Substitutions in a minibinder against THEM4

The target was the acyl-coenzyme A thioesterase THEM4: MKSLQDTYAPHTRCFGCGPSNEKGLRIKSFPEGDGCIAEFRPEPHHEAFPGVLNGGIIGALLDCHSNWTACWALMRASGADKPPVTVTADFHVFLKRPTPLDTVLKIRGKVLEQKQDRCVIESTIEANDKITATCTGTFIAVKEGHPAYHRW

The starting binder was: SYPEIKKEAQAILLFSADLAEEGRFDAAIATLEDAIRRGTYEQKFGYFLYLNMTWEDVGDADKMEDVIRQARAAGQPMSLLVELQARLDALRAQ

In silico complex, binder last:
């Protein structure tokens, strides 16, 4: 099926998840239970140092996937027919072990806390069935008048 | 070749991480220290980083400071030294 980004934000150019940014990472997030999942295969130029994925790329993956997990959850809770636009208020990435460059990564997000206009999301990157990085972040639905309100 | 350098470094880093997760910190440290002695300049960046992180898991700030001295003596870039120091500072602030 289509990813959340392809369904609701096909024209966006975010570096992490924008479907229309051909130089971006173009992650695709899908519903999984009460959260979301994505897969990502690093390319050679995503290297930080020999054999290991760059921490900034890890940050972009976790930030964008968490944001979509949040706006998906807010959509479901409100019964709306599309997700509200959410923006990152904060996110904190913890690098646990080396993230290898030569395997498919699984990125999962789940809701830790939810209010009408925001979520706290916990997300993880797994390589070869081991968590290599974690993230906790806060994502806030913007209101009419905000510059990002029509982002998706 | 660089592909071989990358594969070797990745394997060593993943092996040492597995040892640390099993609580075998002495073995993880020994693995990384041997890798530092044998590795290329480029490989050592990751080896020093994960050696520092392993001592952080142990909670030994003095050893983390020693890793910083070793990385500096090995001519490692400032970007690594700053990261190693940030981790040491964070441990000391706990």
């Amino acid at each position: 099926m289509k990813s959340l980004q392809d369904t609701y934000a096909p024209h966006t150019r975010c570096f992490g998840c924008g479907p229309s940014n051909e130089k971006g990472l173009r992650i695709k997030s899908f519903p999984e239970g009460d959260g979301c999942i994505a897969e990502f295969r690093p390319e050679p130029h995503h290297e930080a140092f020999p054999g290991v994925l760059n921490g900034g790329i890890i940050g972009a993956l976790l930030d964008c996937h968490s944001n979509w997990t949040a706006c998906w959850a807010l959509m479901r809770a409100s019964g709306a027919d599309k997700p509200p636009v959410t923006v990152t208020a904060d996110f904190h990435v913890f690098l646990k072990r080396p993230t290898p460059l030569d395997t498919v990564l699984k990125i999962r997000g789940k809701v830790l806390e939810q209010k009408q206009d925001r979520c706290v999301i916990e997300s993880t990157i797994e390589a070869n069935d081991k968590i290599t990085a974690t993230c906790t972040g806060t994502f806030i639905a913007v209101k009419e008048g905000h510059p990002a309100y029509h982002r998706w | 070749s660089y592909p071989e350098i990358k594969k070797e470094a990745q394997a060593i880093l993943l092996f040492s991480a597995d040892l640390a997760e099993e609580g075998r910190f002495d073995a993880a440290i020994a693995t990384l220290e041997d890798a530092i002695r044998r590795g290329t300049y480029e490989q050592k960046f990751g080896y020093f980083l994960y050696l520092n992180m392993t001592w952080e898991d142990v909670g030994d700030a003095d050893k983390m400071e020693d890793v910083i001295r070793q990385a500096r003596a090995a001519g490692q870039p400032m970007s690594l030294l700053v990261e190693l120091q940030a981790r040491l500072d964070a441990l000391r602030a706990q």

All structures and binding effects here were predicted by a model, and experiments might show something different.

1. The first mutant changed binder leucine 13 to tyrosine, leucine 14 to glutamine, glutamine 43 to phenylalanine and methionine 53 to tryptophan, and was predicted to impair binding severely. Leu13 and Leu14, on helix 1, had rested against target Pro98. On helix 3, Gln43 had only grazed target Pro50, and Met53 had made no lasting contact. The mutant could not be placed reliably on the target, so no single substitution could be blamed. The starting sequence remained the working design.

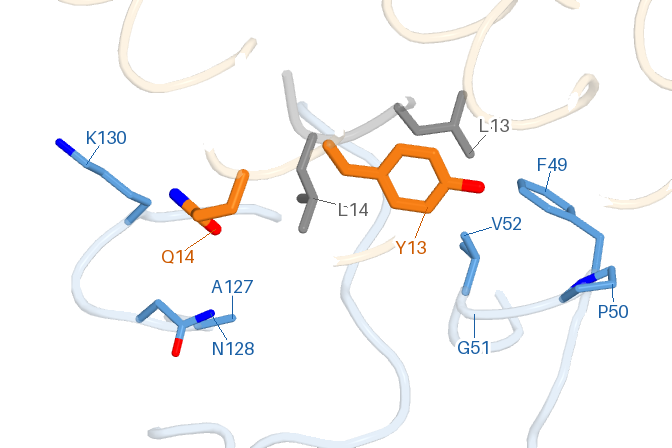
Leucine 13 to tyrosine and leucine 14 to glutamine, with old side chains in gray, new ones in orange, and target residues including Phe49, Pro50 and Lys130 in blue. The close-ups each come from a single predicted structure, whose polar contacts are dashed; some don't hold up in repeat predictions, and the text doesn't count them.

2. Changing aspartate 18 to serine, on helix 1, was expected to reduce affinity sharply. A salt bridge with target Arg97 became a hydrogen bond, and binder Ala17 lost its packing against the same arginine. A short, neutral hydroxyl was apparently a poor replacement for a negative charge beside this basic part of the target. Asp18 stayed.

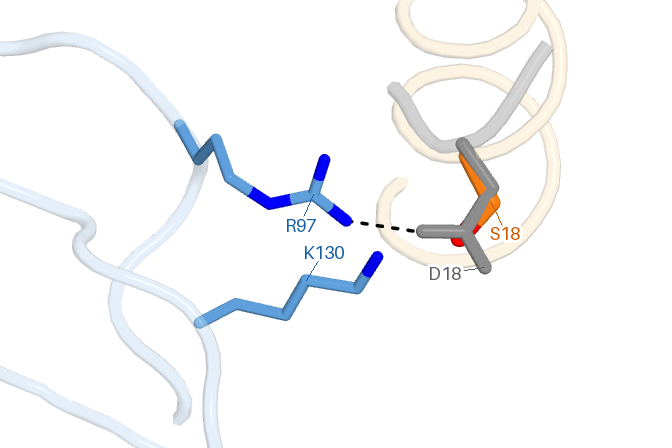
Aspartate 18 to serine, with target Arg97 and Lys130.

3. The substitution of lysine 6 to alanine, also on helix 1, was predicted to strengthen binding. Lysine had formed a salt bridge with target Glu47 and leaned on target Pro50, whereas alanine kept only the proline contact. Losing a salt bridge did not explain the gain, although alanine's preference for helices and its lack of a flexible chain to immobilize may have helped. This mutant became the working design.

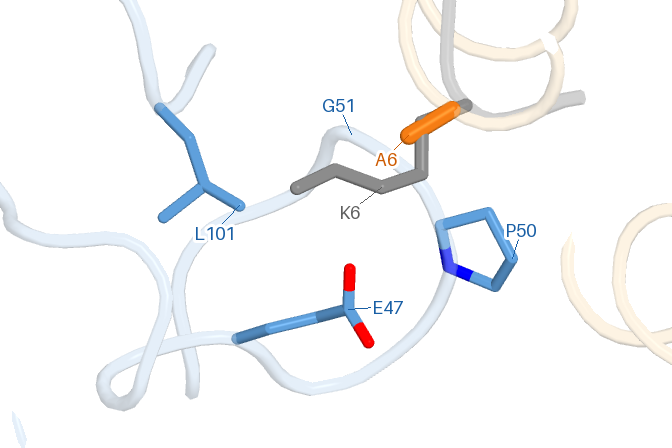
Lysine 6 to alanine, near target Glu47, Pro50, Gly51 and Leu101.

4. Together, alanine 6 to valine, leucine 14 to phenylalanine, phenylalanine 45 to leucine and glycine 46 to valine were predicted to weaken binding greatly. Ala6 and Leu14 had met target Pro50 and Pro98, respectively. On helix 3, Phe45 had packed against target Phe49, which Gly46 just brushed. No dependable binding arrangement emerged. Added bulk may have crowded the interface, but the individual effects could not be separated, and none of the substitutions was kept.

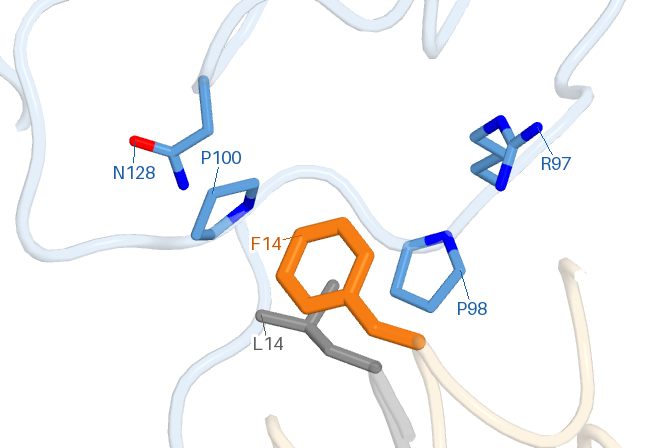
Leucine 14 to phenylalanine, with target Arg97, Pro98, Pro100 and Asn128.

5. A mutant combining lysine 7 to arginine, aspartate 18 to glutamate, glutamate 21 to asparagine and leucine 49 to alanine was expected to reduce affinity substantially. In the working design, Asp18 and Glu21 each formed salt bridges with target Arg97 and Lys130. Now Glu18 paired only with Lys130, while Asn21 hydrogen-bonded to Arg97 and lay against it. Arg7 lost the lysine's salt bridge to target Asp102, and Ala49 lost the leucine's contact with target Phe49. New packing of binder Ala17 on target Pro98 and binder Tyr50 on target Phe49 evidently did not compensate, and the mutant was dropped.

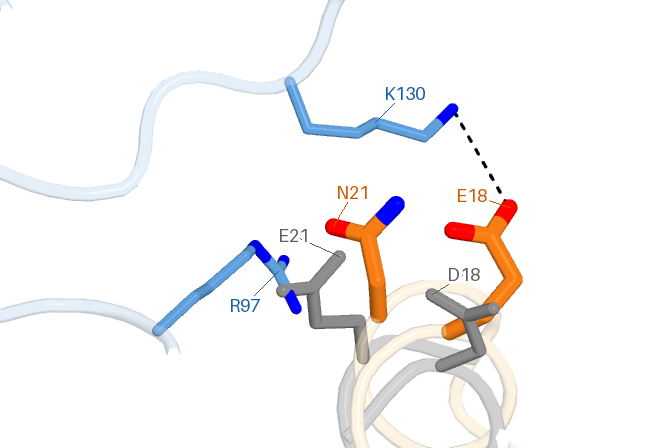
Glutamate 21 to asparagine and aspartate 18 to glutamate, beside target Arg97 and Lys130.

6. Changing tyrosine 2 to alanine, at the start of helix 1, was predicted to impair binding. The tyrosine had hydrogen-bonded to target Glu47 and packed against both Glu47 and Pro50. Alanine made no stable contact, and although binder Ala9 settled against Pro50, the reach of the ring and its hydroxyl was probably missed. Tyr2 was retained.

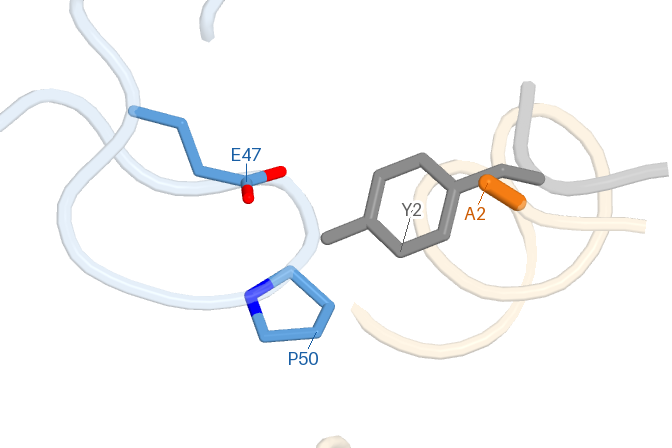
Tyrosine 2 to alanine, with target Glu47 and Pro50.

7. Predicted binding was essentially unchanged by lysine 7 to arginine, alanine 20 to serine, lysine 63 to glycine and arginine 72 to glutamate. Position 20 on helix 1 and positions 63 and 72 on helix 4 had no persistent target contact before or after. Binder Gln10 moved a hydrogen bond from the backbone of target Gly51 to that of Leu101, and binder Ala9 gained contact with target Pro50. Arg7 again lacked the salt bridge to target Asp102, suggesting that this loss was not the main problem in mutant 5. The working design stood.

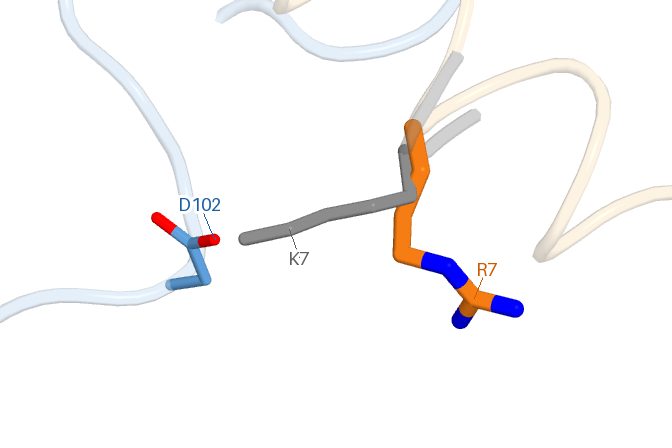
Lysine 7 to arginine, with target Asp102.

8. The combination of leucine 13 to phenylalanine, alanine 17 to glycine, glutamate 42 to lysine and glutamine 43 to phenylalanine was predicted to weaken binding drastically. Leu13 had packed against target Pro98, while Ala17 had skimmed target Arg97 and Pro98, and Glu42 and Gln43 had lightly touched target Pro50. The model found no convincing placement, and the mutant was discarded. Like mutant 1, it put aromatic rings at positions 13 and 43, a possible shared cause, though glycine could also have loosened helix 1.

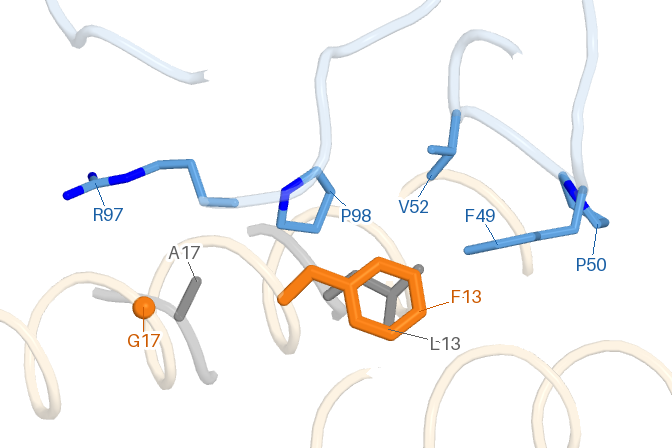
Leucine 13 to phenylalanine and alanine 17 to glycine, near target Phe49, Pro50, Arg97 and Pro98.

9. Changing asparagine 52 to leucine was expected to leave affinity about the same. Neither side chain at this helix 3 position engaged the target steadily, so the added hydrophobic surface presumably had nothing on THEM4 to cover. Asn52 stayed in the working design.

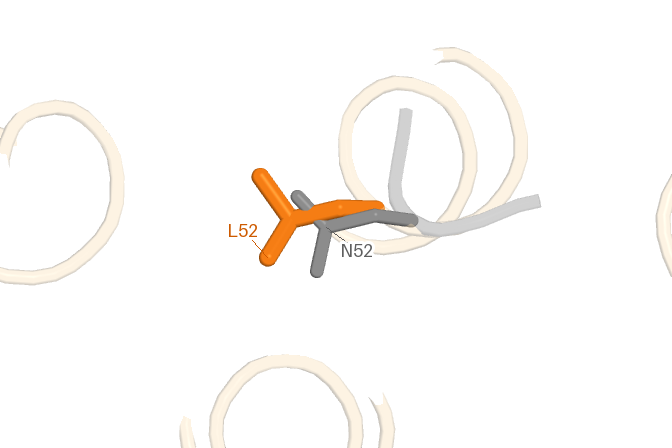
Asparagine 52 to leucine, with no target residue near enough to be drawn.

10. Isoleucine 5 to leucine, lysine 7 to arginine, phenylalanine 45 to tyrosine and glutamate 83 to serine were together predicted to neither improve nor impair binding. Tyr45 lay against target Phe49 as phenylalanine had, consistent with either ring suiting that aromatic partner. Arg7 once more gave up the pairing with target Asp102, and positions 5 and 83 remained without regular target contact. These substitutions were not carried forward.

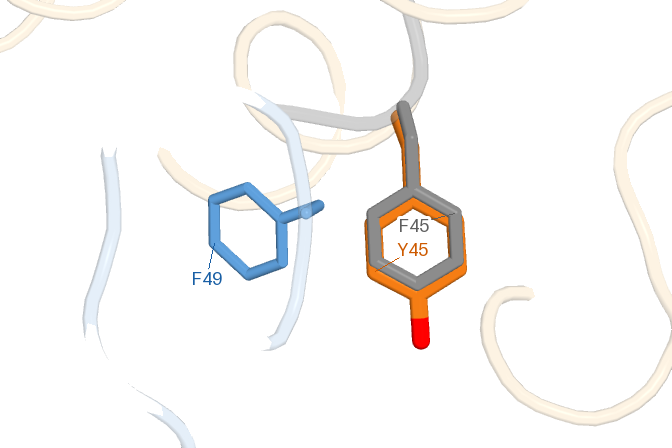
Phenylalanine 45 to tyrosine, beside target Phe49.

11. A mutant carrying glutamine 10 to tyrosine, leucine 14 to alanine, alanine 17 to leucine and phenylalanine 45 to tryptophan was expected to reduce affinity. Gln10 had hydrogen-bonded to target Asp102 and the Gly51 backbone. Tyr10 bonded instead to the backbone of target Pro98, adding that proline to the existing packing against Gly51 and Pro100. Leu17 reached target Arg97, Trp45 stayed on target Phe49, and binder Ala9 met target Pro50. However, Ala14 hardly reached Pro98, and binder Glu21 lost its salt bridge to target Lys130. The losses may have outweighed the new packing, but no cause was isolated, and the mutant was set aside.

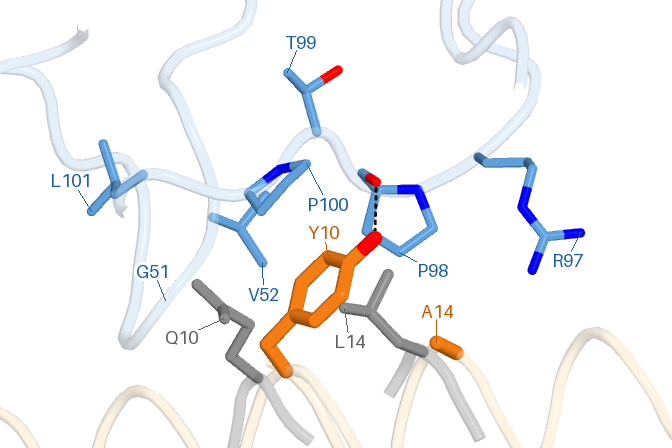
Glutamine 10 to tyrosine and leucine 14 to alanine, with target Gly51, Val52 and Arg97 through Leu101.

12. Changing tyrosine 2 to phenylalanine, glutamine 10 to phenylalanine, leucine 13 to valine and glutamate 42 to methionine was predicted to impair binding heavily. The substitutions removed the groups that had hydrogen-bonded to target Glu47, Gly51 and Asp102, and shortened a side chain that had rested on target Pro98. With no trustworthy complex, there were no new contacts to explain the result. As in mutants 1 and 8, Leu13 had been replaced, which was suggestive but not proof. The working design was unchanged.

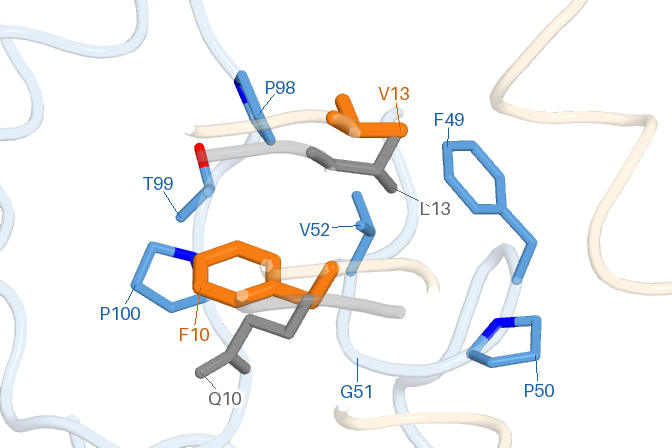
Glutamine 10 to phenylalanine and leucine 13 to valine, with target Phe49 through Val52 and Pro98 through Pro100.

13. Aspartate 18 to threonine, glutamate 21 to phenylalanine, phenylalanine 45 to histidine and tyrosine 50 to serine were jointly expected to reduce affinity greatly. Salt bridges to target Arg97 and Lys130 gave way to simple packing of Thr18 and Phe21 against Lys130. His45 still met target Phe49, while Ser50 kept the tyrosine's contact with target Pro98 but not with Arg97. Binder Leu14 also left Pro98, and binder Gln10 traded its hydrogen bonds for one to the backbone of target Asp102. Removing the acids probably contributed, given mutant 2. Nothing was kept.

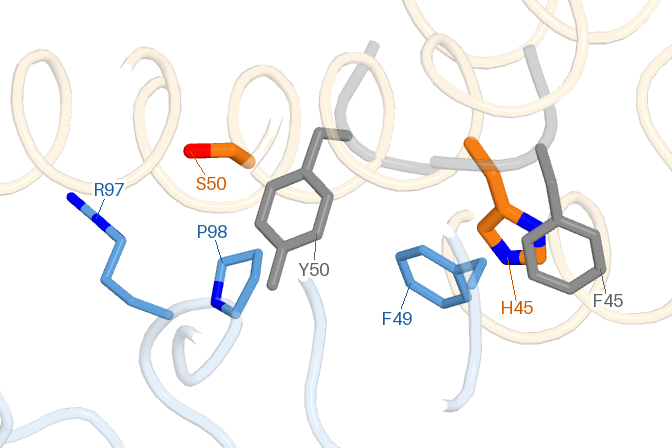
Tyrosine 50 to serine and phenylalanine 45 to histidine, near target Phe49, Arg97 and Pro98.

14. The substitution of tyrosine 50 to tryptophan, on helix 3, made no appreciable difference to predicted binding. The larger ring preserved the packing against target Arg97 and Pro98 and extended it to Lys96. That extra contact brought no evident benefit, so Tyr50 remained.

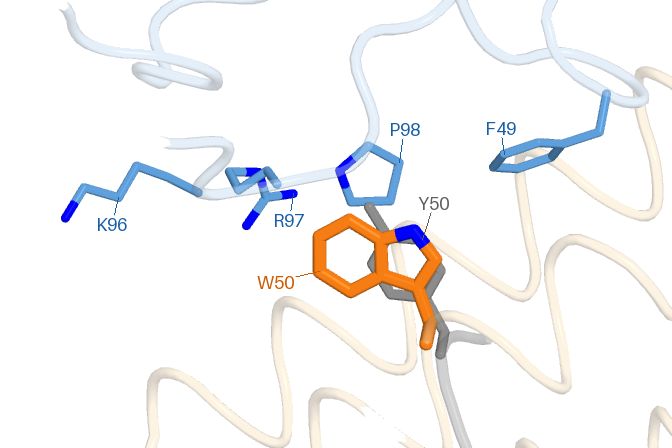
Tyrosine 50 to tryptophan, with target Phe49, Lys96, Arg97 and Pro98.

15. A mutant combining glutamine 10 to phenylalanine, leucine 14 to glutamate, alanine 17 to valine and phenylalanine 25 to asparagine was expected to enhance affinity. Phe10 gave up the glutamine's hydrogen bonds and spread across target Gly51, Pro98, Thr99 and Pro100, a proline-rich surface plausibly suited to an aromatic ring. Glu14 exchanged packing on Pro98 for a salt bridge with target Arg97, against which Val17 now rested. Asn25, on helix 2, made no sustained contact, and binder Glu21 lost its pairing with target Lys130. The credit belonged to the set, particularly as Phe10 had also appeared in mutant 12. This mutant became the working design.

The best design overall was mutant 15, which carried Ala6, Phe10, Glu14, Val17 and Asn25. Its interface was modelled with confidence, and it was predicted to bind far more strongly than the starting binder.

Its sequence was: SYPEIAKEAFAILEFSVDLAEEGRNDAAIATLEDAIRRGTYEQKFGYFLYLNMTWEDVGDADKMEDVIRQARAAGQPMSLLVELQARLDALRAQ

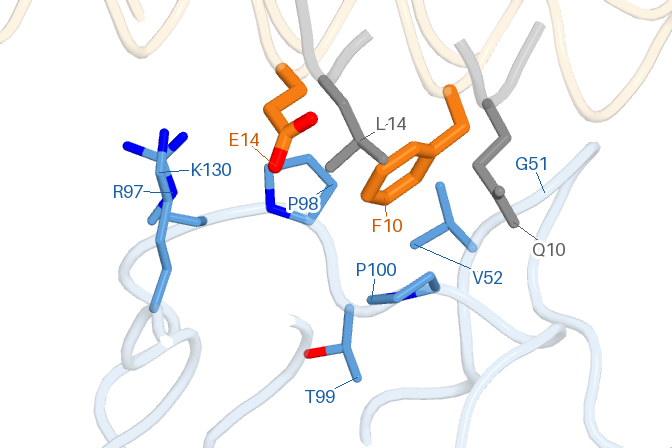
Glutamine 10 to phenylalanine and leucine 14 to glutamate, with target Gly51, Val52, Arg97 through Pro100, and Lys130.



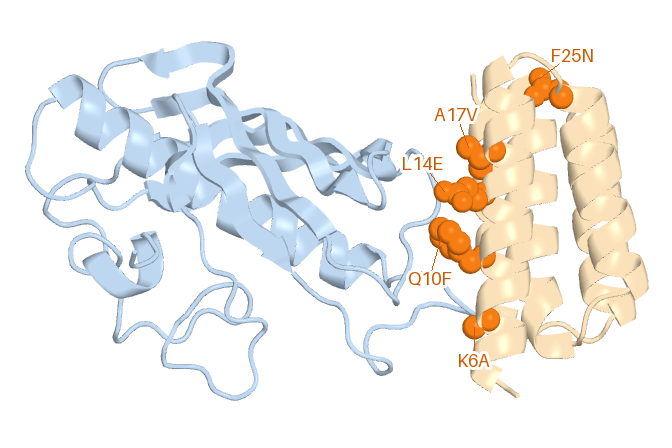
The whole final complex, with the target in pale blue, the binder in pale orange and side chains that differ from the start as orange spheres.

The predictions favored a binder that presented helices 1 and 3 to the target's loops, with negative charge facing the basic patch. Binder Glu14, Asp18 and Glu21 all paired with target Arg97, and Asp18 also reached target Lys130. The evidence was most direct for aspartate at position 18.

Around those charges, the predictions favored aromatic and nonpolar packing. On helix 1, this meant tyrosine at position 2 for target Glu47 and Pro50, a small alanine at 6 against Pro50, and, as part of a combination, phenylalanine at 10 over target Gly51 and Pro98 through Pro100, with valine at 17 against Arg97. On helix 3, it meant phenylalanine or tyrosine at 45 and leucine at 49 for target Phe49, and tyrosine or tryptophan at 50 for target Pro98.

The predictions argued against neutralizing binder Asp18 or trimming Tyr2 to alanine. They also suggested caution with binder Leu13, although it was never changed alone and was not among the final design's steady contacts. Substitutions away from the interface showed no predicted benefit of their own.